User: The target is the N-terminal part of the tailspike from bacteriophage P22, possibly a single domain of it, and the binder is an 85-residue minibinder. How does the starting design sit?
Target sequence: MSALSVEPPYPAFADADGQPLEDGYIWIGTVNLNPITNPIVAYWDDALTITAVQPIRTSGGYPVYQGTPSRIYTNSDYSIQVQNKNATVVYTSLNGNAFPGSAGNLFANATGTGTQTVFSVAFVPSLIYINGVYQNQNTYTLAGGNVTFSQAPPFNSIIEFVF
Starting binder sequence: DVFLKKFKDIEGIELIEERPYNENNKLYRFKDKEKGYDYYVVHLPDEKKAFIIKSKDGIEKMFLLEDVDENNPDKIEKRILEALK

Modelled complex:
Amino acid sequence: MSALSVEPPYPAFADADGQPLEDGYIWIGTVNLNPITNPIVAYWDDALTITAVQPIRTSGGYPVYQGTPSRIYTNSDYSIQVQNKNATVVYTSLNGNAFPGSAGNLFANATGTGTQTVFSVAFVPSLIYINGVYQNQNTYTLAGGNVTFSQAPPFNSIIEFVF
Amino acid sequence: DVFLKKFKDIEGIELIEERPYNENNKLYRFKDKEKGYDYYVVHLPDEKKAFIIKSKDGIEKMFLLEDVDENNPDKIEKRILEALK
């Protein structure tokens, strides 16, 4: 008979002072995007059949489903933001499965050519600026690691992707 | 939706997008053309709360609105206006 390890049955979340997170908020979203505005489906079971209502609340440091400490499951990589009861951010990661320092920049720049409409991005941006001007999300599409603008950004313009 | 109607009734506010969030929760995107803000709003009717992300010039600020009760539309309006000023 081989030895069995003793592991915690549920993830525990702490506040900024290391105390159990009480009445907190957990937001789970698309990797490299703000999880509050780009949610994914999270689940309470490993079979991915019981959807979790977001934001997920905590009690005594544990995510709770119907008042019971529970484990959160996803079927993909994810971003995460954890907030205390006052919605103050305690922890955030653009990739919840990544070690510290593996997330991309908060922004990236590209240069407009006047003719190019498709730009490769390492992360899916939440906001785009061209020469400091916010681009309405209906002026571009996001697919397959690319941003495609409906009109080519001007020659020598500075395109800023905010993640 | 009483919360959505009160937000839309604010002068200069335009609803850009409405998406389901999960169950009864909704994500809205609004734009204020006069002040130049973008708002991303997650409404949690069962908790009587809303989260507002207010964005301008690459700067974001998040607000939690409490006591967002559909049975008290004047209080909802007051909470929204306080967050948007």

Model: What follows is predicted, not measured: the structures are computed, and so is every change in binding. In the model, the binder lays a sheet of strands against target strands and loops. Binder Tyr21 packs on target Trp27, Pro39 and Gln54, and its side chain hydrogen-bonds to the backbone of target Ile36. Binder Phe51 covers target Tyr25, Trp27 and Ala87, with binder Val42 also on Trp27. At the edge, binder Glu47 forms a salt bridge with target Arg57, while binder Lys49 hydrogen-bonds to target Tyr25.

User: The first candidate carries one edit, E23H, in a loop. What does Glu23 do there?

Model: Binder Glu23 rests against target Val53. With histidine, predicted affinity is higher, so E23H joins the working design. His23 still packs on Val53 and gains no other contact, so the contacts don't explain the gain.

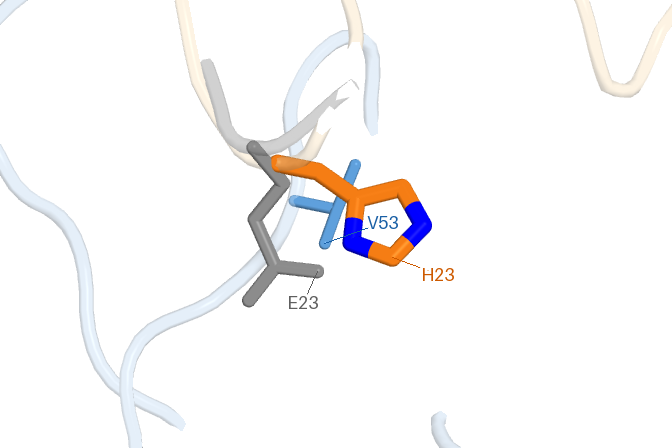
E23H, with the old side chain in gray, the new one in orange and target Val53 in blue. In every panel, a dashed line is a polar contact in that particular model; the description keeps to bonds found in a majority of the models.

User: The next candidate pairs Y21M on strand 1 with I53V on strand 4. What is being replaced?

Model: Tyr21 has the contacts described above, and binder Ile53 packs on target Ile36. The modelled interaction gets weaker, and the working design keeps Tyr21 and Ile53. Met21 holds on to Pro39 alone, while Val53 moves to target Thr37. A likely reason is that methionine has neither the aromatic ring nor the hydroxyl of tyrosine.

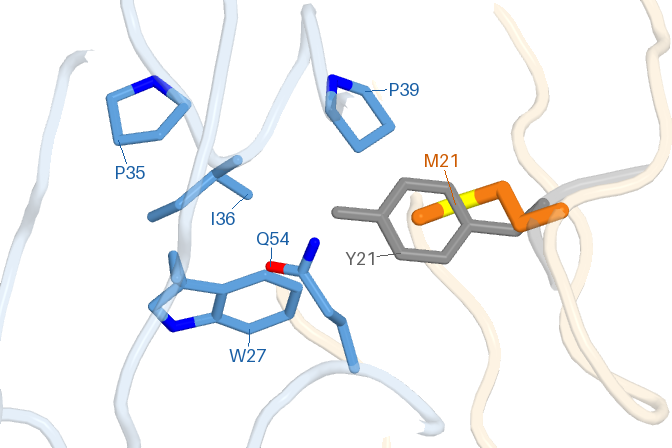
Y21M beside target Trp27, Pro35, Ile36, Pro39 and Gln54.

User: What about Y21L together with G58E, the latter in a loop?

Model: Tyr21 is again the residue with contacts to lose; binder Gly58 has no steady one. Predicted affinity is lower, and neither edit is kept. Leu21 only grazes target Pro39, and Glu58 finds no partner. Nearby, binder Asn22 swaps its hydrogen bond from the backbone of target Gln54 to that of Ala52. Leucine, like methionine, cannot replace tyrosine's ring and hydroxyl, which probably matters here.

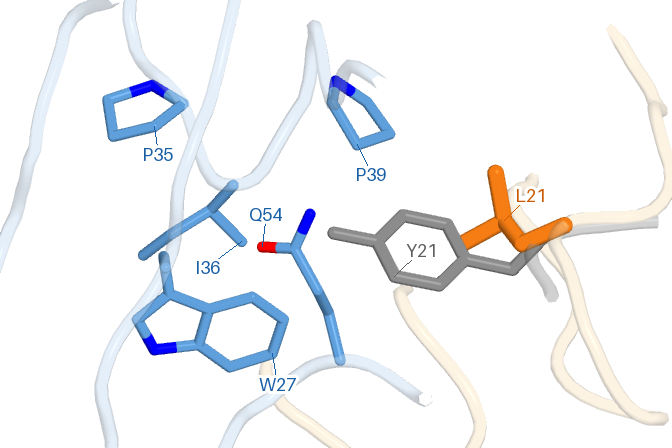
Y21L beside target Trp27, Pro35, Ile36, Pro39 and Gln54.

User: Now two edits on strand 4, K49V and F51N. What do the old residues hold?

Model: Lys49 hydrogen-bonds to target Tyr25, though it sits near the like charge of target Arg57. Phe51 packs on target Tyr25, Trp27 and Ala87. Here the modelled interaction gets much weaker, and the working design is unchanged. The model does not place this candidate reliably enough for new contacts to be read. Putting a small polar side chain where an aromatic one covered nonpolar surface is a plausible cause, but the two edits are not separated.

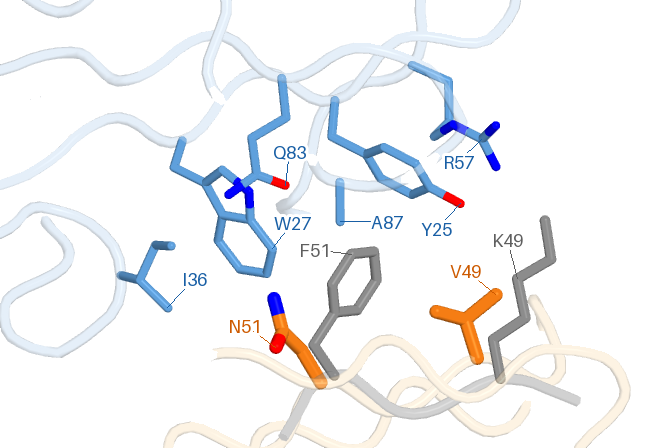
K49V and F51N near target Tyr25, Trp27, Ile36, Arg57, Gln83 and Ala87.

User: I53V returns, this time with L64F on strand 5. What do those positions touch beforehand?

Model: Ile53 packs on target Ile36, and binder Leu64 on target Asn86 and Ala87. Predicted affinity is higher, and both edits enter the working design. Val53 now touches Thr37 as well as Ile36, and Phe64 stays on Asn86 and Ala87, while binder Met62 lets go of Ile36. The broader nonpolar face of phenylalanine may help, but the pair cannot be split.

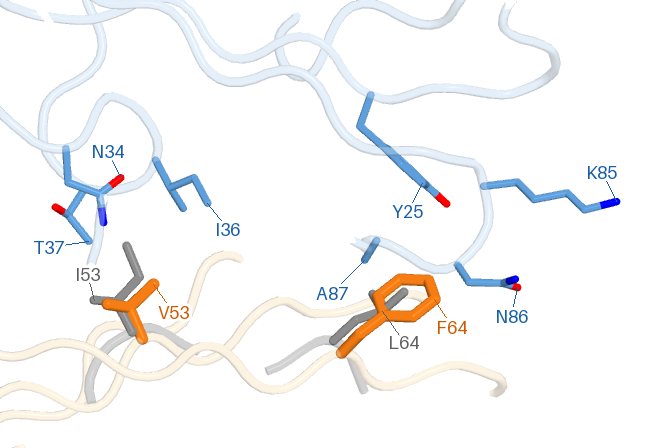
I53V and L64F near target Tyr25, Asn34, Ile36, Thr37, Lys85, Asn86 and Ala87.

User: Suppose the new Phe64 becomes glutamine, F64Q, alongside L44V on strand 3?

Model: Phe64 packs on target Asn86 and Ala87, and binder Leu44 on target Pro55. The modelled interaction becomes far weaker, so Leu44 and Phe64 stay. Gln64 keeps Ala87 and hydrogen-bonds to the backbone of target Lys85, while Val44 scarcely reaches Pro55. One new hydrogen bond apparently does not repay the lost nonpolar packing, though which edit costs more is unknown.

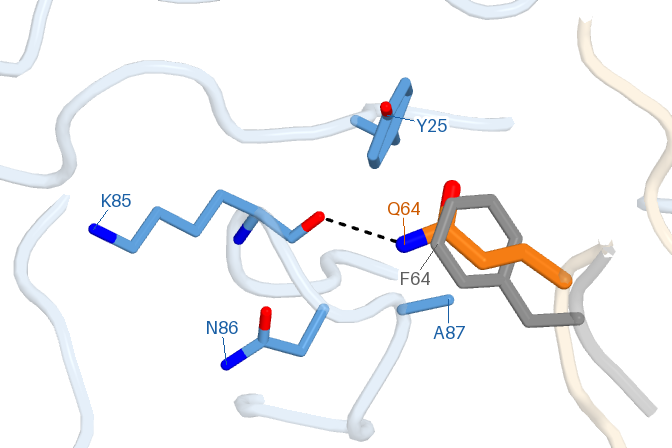
F64Q near target Tyr25, Lys85, Asn86 and Ala87.

User: And a gentler change there, F64Y, combined with V42G on strand 3?

Model: Phe64 has the same two neighbours, and Val42 packs on target Trp27. Predicted affinity is much lower, and the working design stands. No trustworthy pose emerges, so the new contacts are unknown. Glycine has no side chain to set against Trp27, which is one likely cause; the added hydroxyl at 64 may be another.

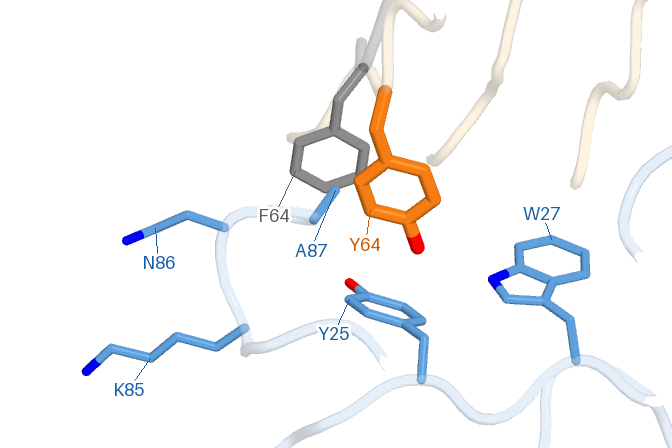
F64Y near target Tyr25, Trp27, Lys85, Asn86 and Ala87.

User: The next candidate has F3L in helix 1 and M62Q on strand 5. Do both positions meet the target?

Model: Only one does: Met62 packs on target Ala87, whereas binder Phe3 has no steady contact. The modelled interaction gets stronger, and both edits are carried forward. Gln62 hydrogen-bonds to target Asn34 and Gln81, and Leu3 still touches nothing. A polar side chain facing polar partners is the likelier source of the gain, though F3L is not tested alone.

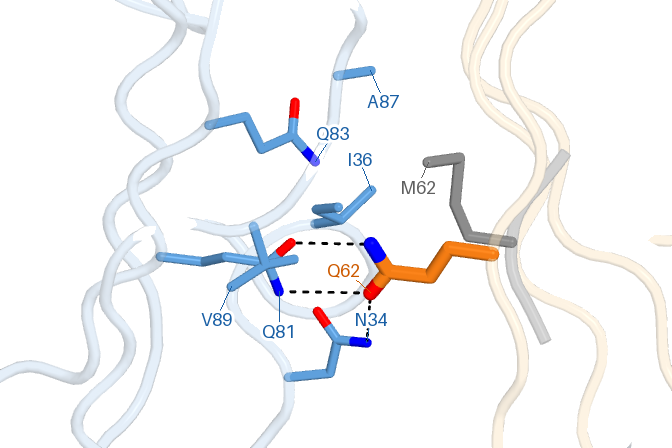
M62Q near target Asn34, Ile36, Gln81, Gln83, Ala87 and Val89.

User: What happens with Y21K and V53F together?

Model: Tyr21 still has its packing and its hydrogen bond to the backbone of Ile36, and Val53 sits on target Ile36 and Thr37. Predicted affinity falls steeply, and neither edit is adopted. Lys21 has no steady contact, Phe53 adds target Trp27 to its neighbours, and the whole binder shifts. Binder Asn22 and Asn25 both lose their hydrogen bonds to the backbone of target Gln54. Losing tyrosine's ring is a probable factor, with the larger residue at 53 perhaps another.

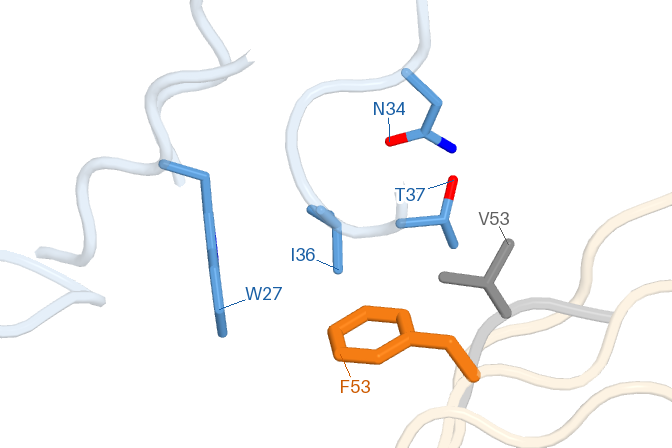
V53F near target Trp27, Asn34, Ile36 and Thr37.

User: Then V53F with tyrosine left in place, alongside I59S on strand 5?

Model: Val53 has the same two neighbours, and binder Ile59 has no steady contact. Again the modelled interaction is far weaker, and the edits are dropped. Phe53 keeps only Thr37, Ser59 touches nothing, and Gln62 loses its hydrogen bonds to Asn34 and Gln81. Phenylalanine's extra bulk may disturb this area, though I59S could contribute.

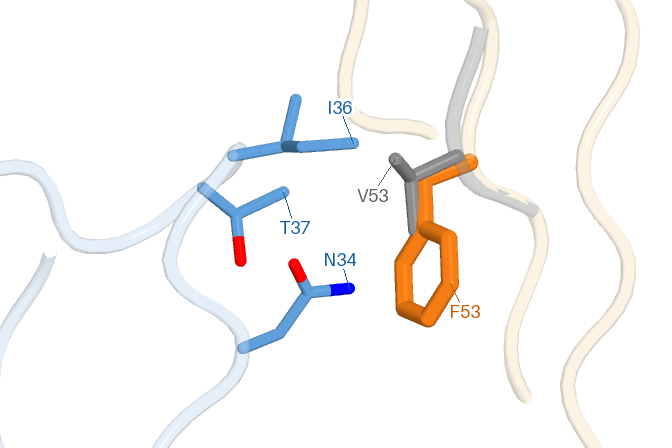
V53F near target Asn34, Ile36 and Thr37.

User: How about two leucines, N22L on strand 1 and Q62L on strand 5?

Model: Asn22 packs on target Val53 and hydrogen-bonds to the backbone of Gln54; Gln62 hydrogen-bonds to Asn34 and Gln81. Predicted affinity is lower, and both polar residues stay. Leu22 packs on Gln54, while Leu62 makes only faint contact with target Ile36, Gln81, Gln83 and Ala87. Leucine's side chain cannot hydrogen-bond, so both positions lose that link, a likely reason for the drop.

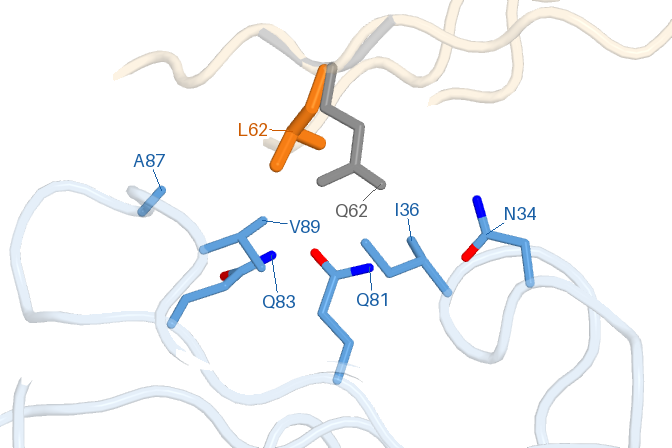
Q62L near target Asn34, Ile36, Gln81, Gln83, Ala87 and Val89.

User: And Q62I with I59M, both on strand 5?

Model: Gln62 has those two hydrogen bonds, and Ile59 has no steady contact. The modelled interaction gets weaker, so the working design is kept. Met59 does reach a new target patch of Ala108, Val121, Ala122, Phe123 and Phe163, but Ile62 only brushes Ile36, Gln81 and Gln83. The new packing seemingly does not make up for the lost hydrogen bonds.

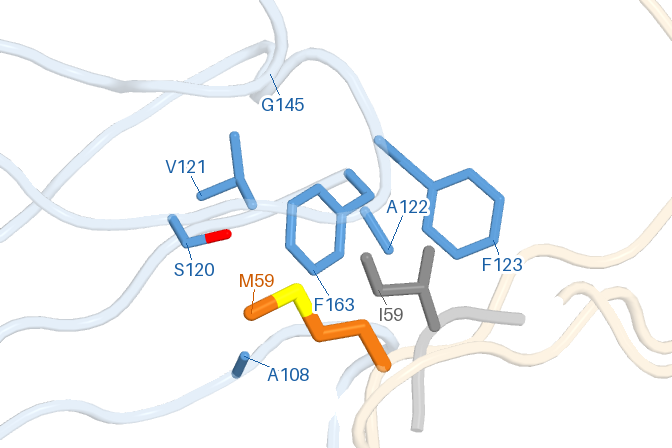
I59M near target Ala108, Ser120, Val121, Ala122, Phe123, Gly145 and Phe163.

User: Next come F51Y and F64R. What do the two phenylalanines cover?

Model: Phe51 covers target Tyr25, Trp27 and Ala87; Phe64 covers Tyr25, Asn86 and Ala87. Predicted affinity drops sharply, and both phenylalanines remain. Tyr51 gains a hydrogen bond to target Gln83, and Arg64 gains them to Tyr25 and the backbone of Lys85. Meanwhile Lys49 loses its hydrogen bond to Tyr25, and Val42 its packing on Trp27. Charge in place of a nonpolar ring at 64 is a possible cause, but the edits are not separated.

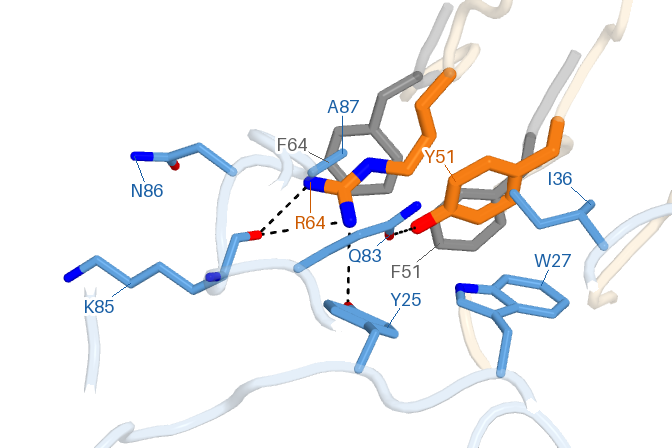
F51Y and F64R near target Tyr25, Trp27, Ile36, Gln83, Lys85, Asn86 and Ala87.

User: Here is an edit on its own, V42W. What is Val42's share?

Model: It packs on target Trp27. With tryptophan, the modelled interaction is far weaker, and valine stays. Trp42 touches Trp27 and Pro39 and hydrogen-bonds to the backbone of Ile36, but Tyr21 loses that same hydrogen bond and its packing on Trp27. The larger side chain probably crowds tyrosine out.

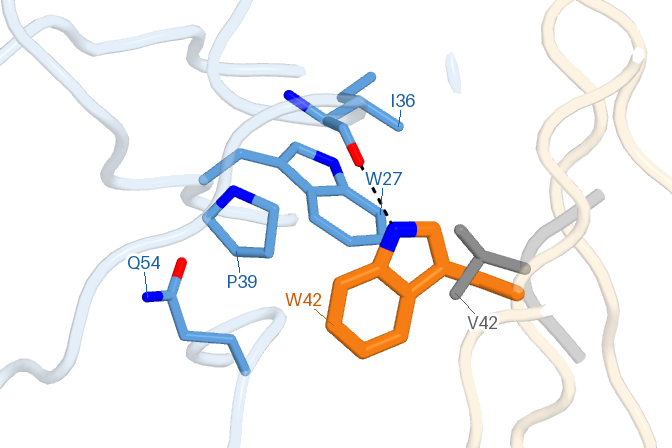
V42W near target Trp27, Ile36, Pro39 and Gln54.

User: And G58Q with I59Q?

Model: Neither Gly58 nor Ile59 has a steady target contact. Predicted affinity is essentially unchanged, and the working design stays as it is. The two glutamines touch nothing steadily either, which fits the flat result.

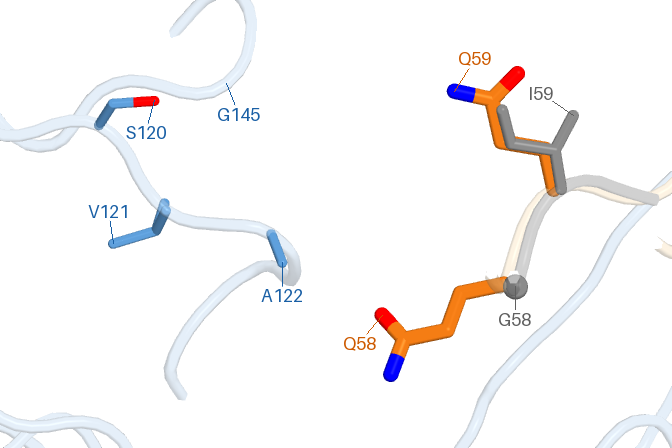
G58Q and I59Q near target Ser120, Val121, Ala122 and Gly145.

User: Which design is best overall, and what does it keep?

Model: It is the working design with E23H, I53V, L64F, F3L and M62Q, and its predicted affinity is far higher than the starting design's.
Final binder sequence: DVLLKKFKDIEGIELIEERPYNHNNKLYRFKDKEKGYDYYVVHLPDEKKAFIVKSKDGIEKQFFLEDVDENNPDKIEKRILEALK

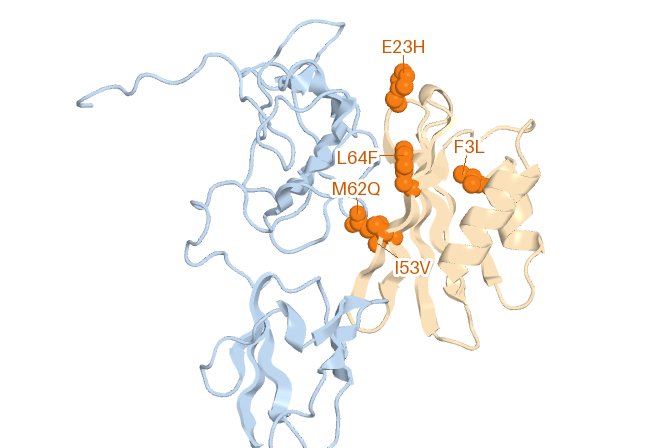
The whole final complex, target in pale blue and binder in pale orange, with the changed side chains as orange spheres.

User: So what does this target want from a binder?

Model: The predictions favor a nonpolar, partly aromatic centre with polar contacts around it. Tyrosine suits 21: methionine, leucine and lysine all come with losses, though always beside a second edit. Position 42, facing Trp27, wants a mid-sized nonpolar residue; tryptophan alone does serious harm, and glycine fares badly in a pair. Phenylalanine is favored at 51 and 64, where more polar replacements go with large losses, again in pairs. At 53, valine appears in a gain, while phenylalanine appears in two large losses.

Around that centre, polar side chains earn their place by meeting polar partners. Glutamine at 62 reaches Asn34 and Gln81, and leucine or isoleucine there accompanies a loss. Asparagine at 22 is worth keeping for the backbone of Gln54, with less certainty. Lys49 and Glu47 link to Tyr25 and Arg57, but neither is tested alone. Histidine is favored over glutamate at 23, for reasons the contacts don't show.

What to avoid is extra bulk at 42 and probably 53, polarity or charge in place of the ring at 64, and giving up hydrogen bonds at 62 for nonpolar contact. Positions 58 and 59 seem to offer little: new contacts from 59 come with no predicted gain.